The target is a DUF5615 domain-containing protein from Alphaproteobacteria.

Target sequence: MLSGTTISFLTDQNVPESVPKLLIGHGHDLVRVRDIMSADAKDPVVAAAAMAAGRTLITWDRDFNHQRFLKPRFAALSRIGFSCPEPDGAARLKEVLDLIEFTFARADGAPVKILVGKDKIQIRC

Starting minibinder sequence: SSRRRRFWLTLRRLKSGRLVLIIRLVPPEVKEEEAENEEVLEARARSSMRVPVGSPAEALARVKRFWQ

Here is the predicted structure of the unmutated complex.
């Protein structure tokens, strides 16, 4: 009851290290894509790996918002996509992390899709 | 449980610096691309609630009460 919700993440290529450090510091489990697959792994492969491992994908790549990743094949993909500048990502995430953690706890395994922008955050669950 | 409706939560900082929490009940068929346009999202939502909040912590408190 007091342990809170641990979330498992997979960070995409080129995610600033401040983001993994923040999430690990909050007690979450995190794997970096660069540590487990080729630098040239394609977006569908990265998405499939995240789903197979039960991990929420963290990315700045807008392609994950597009129609291919809305198809039933990828419906189970949880993701946090960023549209703010990369150097600002960890601060933005820190500001709303308690809200994000609550939504993952409430979702109870169902996919959660999050967009973190400069002036707003959207959470679909 | 599948009984839960799909919720689209937006926490938005206005140019004045104030925060607004927007809670929308949105049909599951609304695509994410469509919902990036706030006018489309508002038009497609079955209901919307807008709550001025002083901080992200207050936003969370309001979301927790809403989801009880």
């Amino acid at each position: 009851m007091l342990s809170g919700t641990t979330i498992s993440f997979l960070t995409d290529q080129n995610v600033p290290e401040s983001v993994p450090k923040l999430l690990i510091g909050h007690g979450h489990d995190l794997v970096r894509v660069r540590d487990i697959m080729s630098a040239d792994a394609k977006d569908p492969v990265v998405a499939a790996a995240a789903m197979a491992a039960g991990r929420t994908l963290i990315t700045w790549d807008r392609d994950f918002n597009h129609q291919r990743f809305l198809k039933p094949r990828f419906a189970a993909l949880s993701r946090i996509g960023f549209s703010c500048p990369e150097p600002d990502g960890a601060a933005r995430l820190k500001e709303v992390l308690d809200l994000i953690e609550f939504t993952f706890a409430r979702a109870d395994g169902a996919p959660v899709k999050i967009l973190v922008g400069k002036d707003k955050i959207q959470i679909r669950c | 449980s599948s009984r839960r409706r799909r919720f689209w939560l937006t926490l938005r900082r206005l140019k004045s610096g104030r925060l607004v929490l927007i809670i929308r009940l949105v049909p599951p068929e609304v695509k994410e691309e469509e919902a990036e346009n706030e006018e489309v999202l508002e038009a497609r939502a079955r209901s919307s609630m807008r709550v001025p909040v002083g901080s992200p912590a207050e936003a969370l408190a309001r979301v927790k009460r809403f989801w009880q």

All structures and binding effects described here are computed predictions that would need to be confirmed by experiment.

## Round 1: L9A and P56A

For the variant with the binder replacements L9A and P56A, the predicted strength of binding stayed near that of the starting design. Position 9, in the binder's first strand, made a backbone hydrogen bond to target I123, and alanine kept it, since such bonds need no particular side chain. In the binder's third helix, A56 rested against target E95 as proline had. The binder shifted and lost its salt bridges from E32 to target R79 and from E38 to target K120, at no evident net cost. Neither replacement was kept.

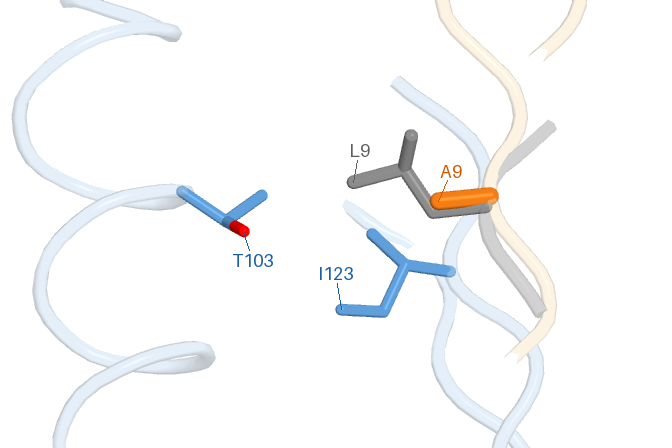
Binder L9A beside target T103 and I123, with the old side chain in gray, the new one in orange and target residues in blue. Throughout, dashed lines are the polar contacts of just the one model drawn; a bond that most other predictions lack is treated as absent in the text.

## Round 2: E32T and L60A

Against the best design so far, still the starting sequence, E32T with L60A was predicted to be about equivalent. Threonine in the binder's first helix gave up the salt bridge to target R79. In the third helix, L60 had lain against target D98, L99 and F102, whereas the shorter alanine reached only L99. The binder shifted and made contacts elsewhere, with target A110, C125 and L70, which may have offset the losses. The pair was set aside.

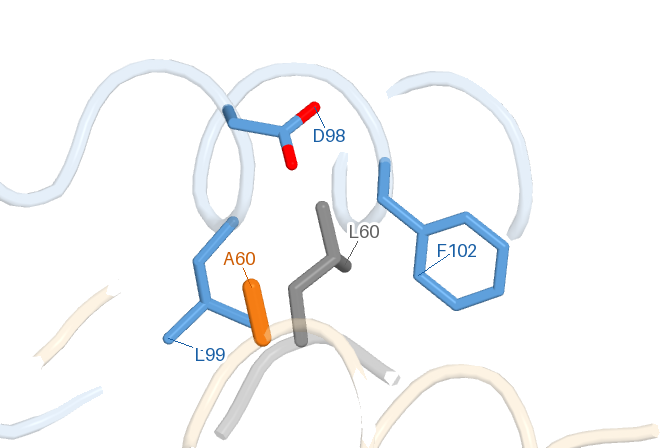
Binder L60A with target D98, L99 and F102.

## Round 3: L11F and E36R

The variant carrying L11F and E36R was expected to lose affinity for the target, and was dropped. In the first strand, F11 kept the backbone bond to target I121 and added contact with target V96. In the first helix, E36 had grazed target N65, L115 and K120, while arginine grazed only N65. A positive charge may be unwelcome near target K120, or the larger ring may fit poorly, but the two replacements could not be judged separately.

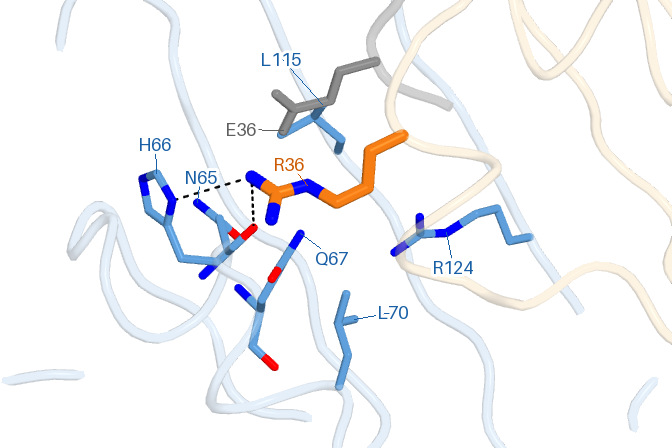
Binder E36R with nearby target residues, including N65, L70, L115 and R124.

## Round 4: F7D and T10V

The modeled complex suggested that F7D with T10V left binding essentially unchanged. Both lay in the first strand. D7 kept the backbone bond to target C125, and its negative charge formed a salt bridge with target R106. Valine, similar in shape to threonine, still lay against target K120 and Q122. A new salt bridge was thus no guarantee of improvement, and neither replacement was carried forward.

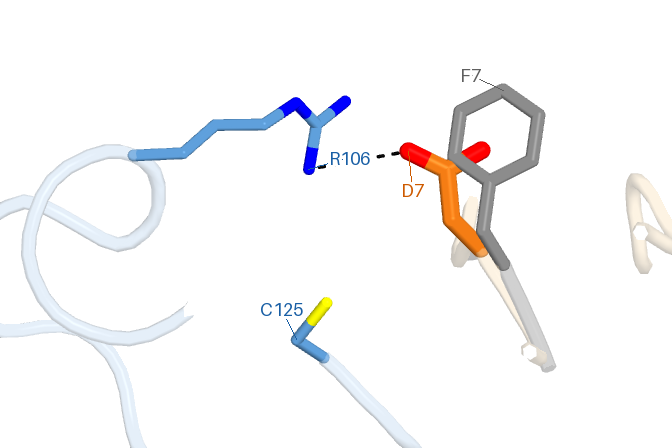
Binder F7D with target R106 and C125.

## Round 5: W8F

For the W8F variant, the computed strength of binding shrank sharply. The broad tryptophan ring in the first strand had lain against target Q122 and R124. With phenylalanine, the binder adopted a different placement, in which residue 8 had no lasting contact with the target. The larger ring probably helped to hold this particular sequence in position, and the starting design remained the best so far.

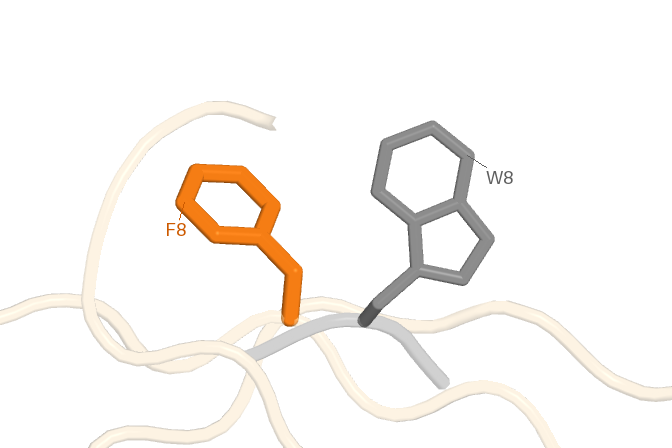
Binder W8F, with the old binder overlaid on the new placement and no target residue near enough to draw.

## Round 6: L9D and E32D

Compared with the best design so far, L9D with E32D came out about equal in predicted binding. D9 preserved the backbone bond to target I123 and paired its charge with target R106. D32, shorter than glutamate, lost the salt bridge to target R79 and only brushed target L70. As the binder shifted, its R4 and R6 gained contacts with target C125 while its W67 lost touch with that residue. Neither replacement was retained.

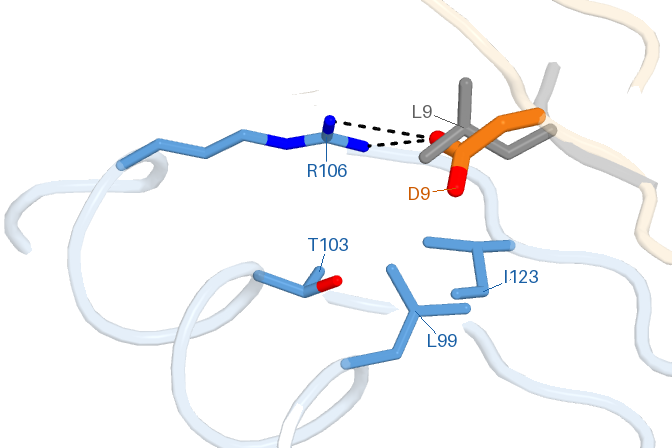
Binder L9D with target L99, T103, R106 and I123.

## Round 7: L9A

The L9A variant was predicted to keep roughly the affinity of the starting design, and was not adopted. The backbone bond to target I123 survived again, so the leucine side chain seemed to contribute little in this setting. Binder E32 traded its salt bridge with target R79 for contact with target L70, and binder E38 lost its bridge to target K120. As in round 1, both bridges looked dispensable.

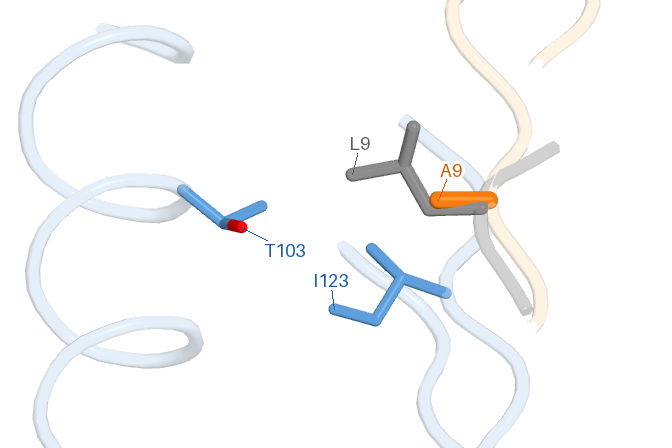
Binder L9A with target T103 and I123.

## Round 8: R4N and K64I

Modeling suggested that R4N with K64I neither tightened nor loosened binding appreciably. Position 4, in a binder loop, had no stable target contact before or after. In the third helix, isoleucine lay against target F102 just as lysine had. Lysine has a long hydrocarbon stem beneath its charge, which may be why a nonpolar residue could stand in for it. The starting design stayed in place.

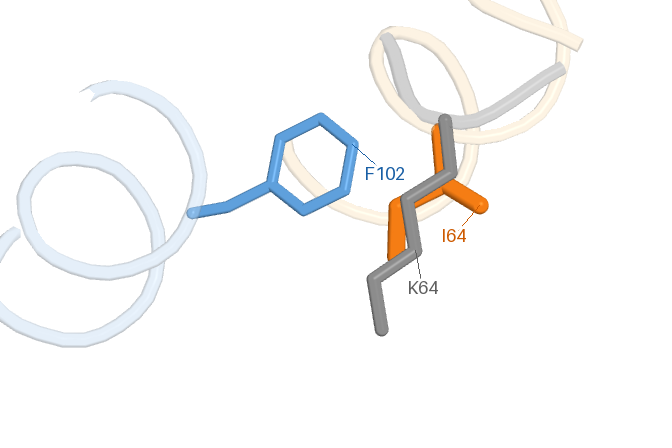
Binder K64I with target F102.

## Round 9: R12Q and R13D

For the variant with R12Q and R13D, both in the first strand, predicted binding strength held about steady. Glutamine still touched target K120, no longer put a positive charge beside it, and hydrogen-bonded to the backbone of target D119. D13 kept its own backbone bond to D119, but lost the salt bridge to target E95 and placed a negative charge near that of D119. The binder also shifted. Favorable and unfavorable changes may have canceled, and the pair was not kept.

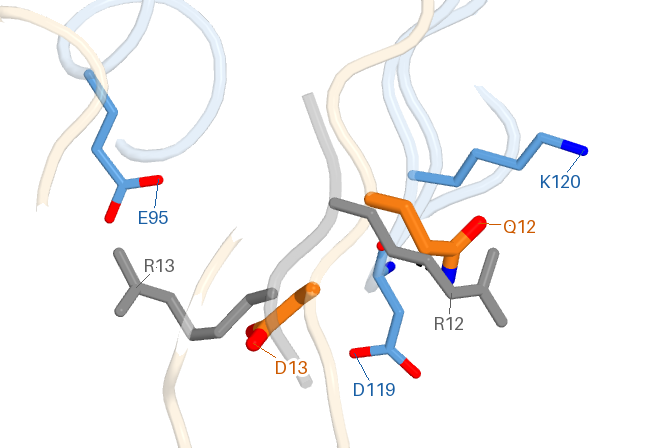
Binder R13D and R12Q with target E95, D119 and K120.

## Round 10: L41H

Set against the best design so far, L41H was computed to bind about equally well. Leucine in the binder's second helix had only skimmed target Q122, and histidine made no persistent contact. A position so marginal to the interface would plausibly tolerate a more polar side chain. Some contacts rearranged elsewhere, and the replacement was left behind.

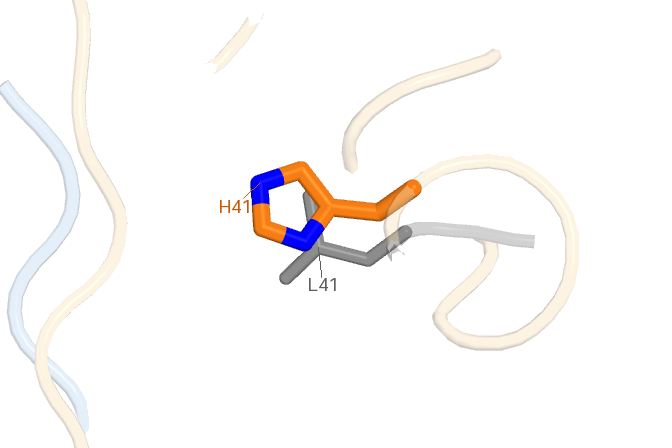
Binder L41H, with the old binder overlaid on the new placement and no target residue near enough to draw.

## Round 11: L9I and E32D

The variant combining L9I and E32D was predicted to gain affinity, and became the best design so far. I9 kept the backbone bond to target I123, while D32 let go of target R79. Elsewhere, binder R4 met target A110, binder E36 settled against target L70, and the charge of binder R12 no longer lay close to target K120.

This variant differed from that of round 6 only at position 9, so isoleucine apparently served better than aspartate, perhaps because its branched side chain favors a strand. The gain over the start, however, belonged to the pair.

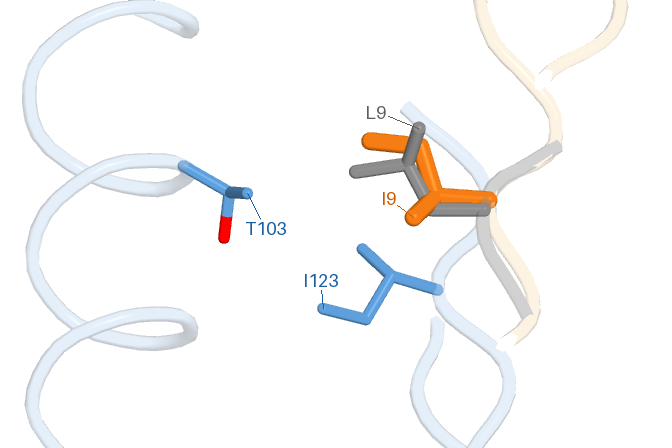
Binder L9I with target T103 and I123.

## Round 12: E36D

The modeled complex suggested that E36D, added to the design now carrying I9 and D32, made little difference to binding. Glutamate had lain against target L70 and K113 and formed a salt bridge with target R124. Aspartate kept that packing, moved the bridge to K113 and held R124 through a hydrogen bond involving the backbone. Either acid seemed to suit this positively charged patch, and E36 stayed.

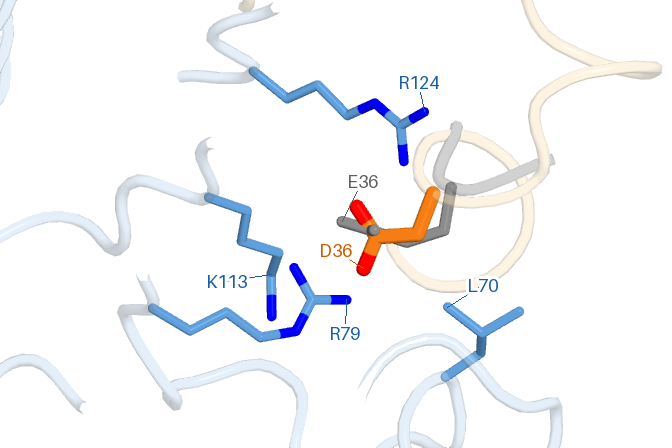
Binder E36D with target L70, R79, K113 and R124.

## Round 13: W8F and R62Y

For the variant with W8F and R62Y, the expected strength of binding persisted. This time phenylalanine lay against target Q122 and R124 as tryptophan had. Position 62, in the third helix, made no steady target contact with either side chain. The contrast with round 5 suggested that the effect of W8F depended on the rest of the binder, although the contacts did not reveal why. The pair was not carried forward.

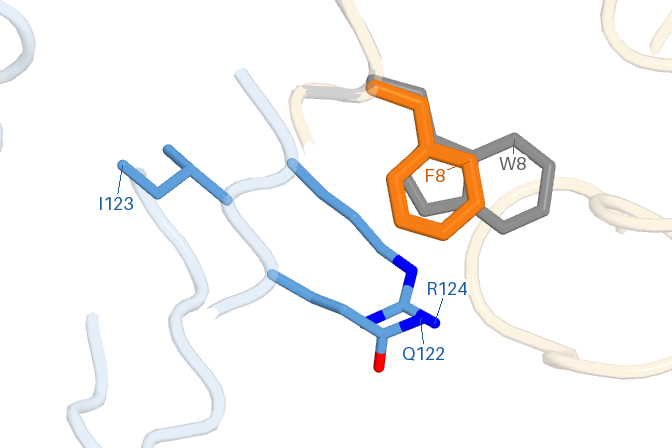
Binder W8F with target Q122, I123 and R124.

## Round 14: W8F and I23A

Versus the best design so far, W8F with I23A was predicted to bind more strongly, and both replacements were kept. F8 touched target R124 but no longer Q122. Position 23, in the binder's second strand, had no stable target contact in either form, yet binder I9 now nestled against target L99 and I123. Trimming residue 23 may have let the first strand settle differently against these nonpolar residues. I23A was never tried alone, so it may have needed F8 to help.

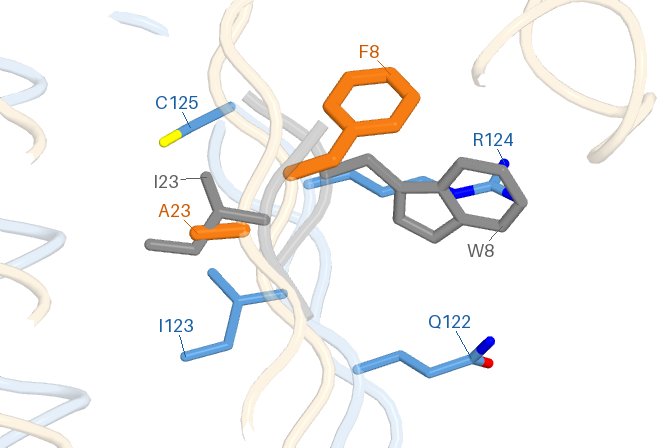
Binder W8F and I23A with target Q122, I123, R124 and C125.

## Round 15: I9A

The I9A variant was expected to gain affinity for the target, and became the best design so far. Alanine gave up the side-chain contacts with target L99 and I123 but kept the backbone bond. Binder F7 now lay against I123, and binder R4 hydrogen-bonded to the backbone of target R106 despite their like charges. Contacts from binder R4 to target A110 and from binder P56 to target E95 disappeared.

The small side chain may have made room for F7. Alanine here had brought no gain in rounds 1 and 7, so its benefit probably depended on replacements acquired since.

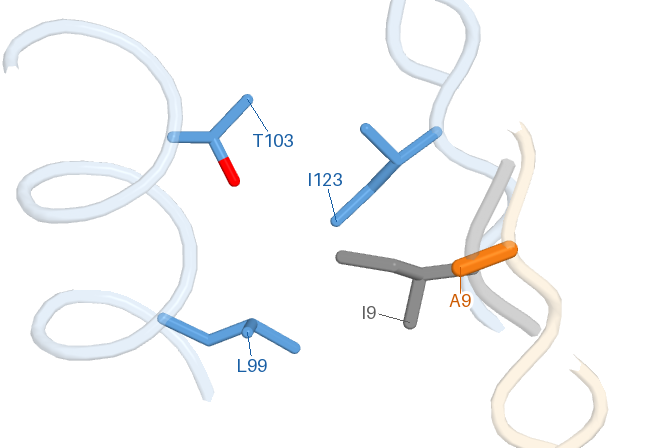
Binder I9A with target L99, T103 and I123.

## Round 16: R13E and K64L

Modeling suggested that R13E with K64L greatly loosened binding, and the pair was discarded. R13 had made a backbone bond to target D119, and K64 had rested on target F102. The variant could not be placed reliably on the target, so there were no new contacts to interpret. Repulsion between binder E13 and target D119 was conceivable, but an acid at 13 had been tolerated in round 9 and a nonpolar residue at 64 in round 8. The cause remained unclear.

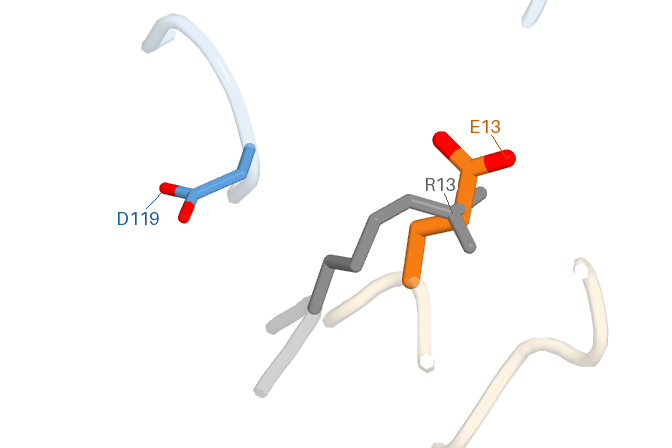
Binder R13E with target D119.

## Round 17: R12E and K64V

For the variant with R12E and K64V, computed binding strength remained about the same. E12 lay against target K120 as arginine had, with no salt bridge despite the now opposite charges. V64 preserved the contact with target F102, again suggesting that this position did not need a charge. Neither replacement was adopted.

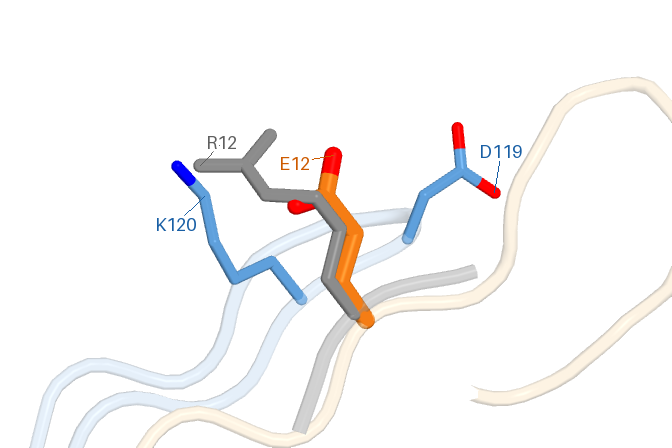
Binder R12E with target D119 and K120.

## The resulting design

The best design overall came from round 15. It differed from the start by W8F, L9A, I23A and E32D, and was predicted to bind far better, with a confidently modeled interface.

Final sequence: SSRRRRFFATLRRLKSGRLVLIARLVPPEVKDEEAENEEVLEARARSSMRVPVGSPAEALARVKRFWQ

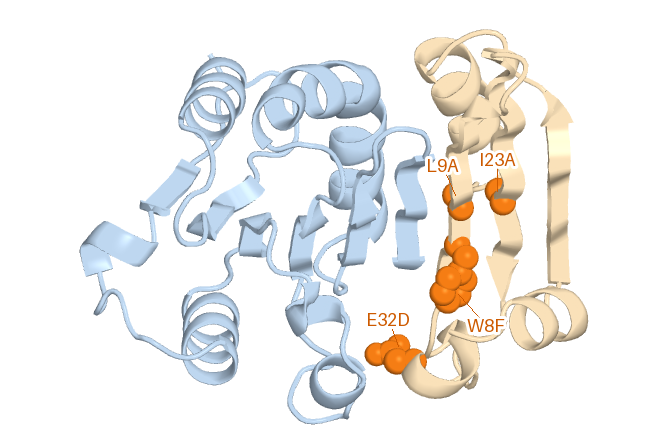
The whole final complex, with the target in pale blue, the binder in pale orange and side chains that differ from the start as orange spheres.

## What this target wants from a binder

The predictions favored a binder strand paired along the target's last strand, with binder positions 7, 9, 11 and 13 making backbone bonds to target C125, I123, I121 and D119, respectively. Nonpolar F7 and L11 covered target I123 and I121, while an aromatic residue at 8 lay on target R124, and T10 and R12 on target K120. Alanine was preferred to isoleucine at 9 once F8, A23 and D32 were present.

The models also favored hydrocarbon against the target helix: binder L60 and V63 on target L99 and F102, a lysine stem or nonpolar side chain at 64 on F102, and binder W67 on target T103 and R106. An acid at binder position 36 suited the patch around target K113 and R124, whereas the salt bridge from binder position 32 was expendable.

The predictions argued against W8F alone in the starting sequence, L11F together with E36R, and R13E together with K64L. Because the same side chain at 8 or 9 fared differently as the binder changed, each of these preferences is best read within the sequence in which it was modeled.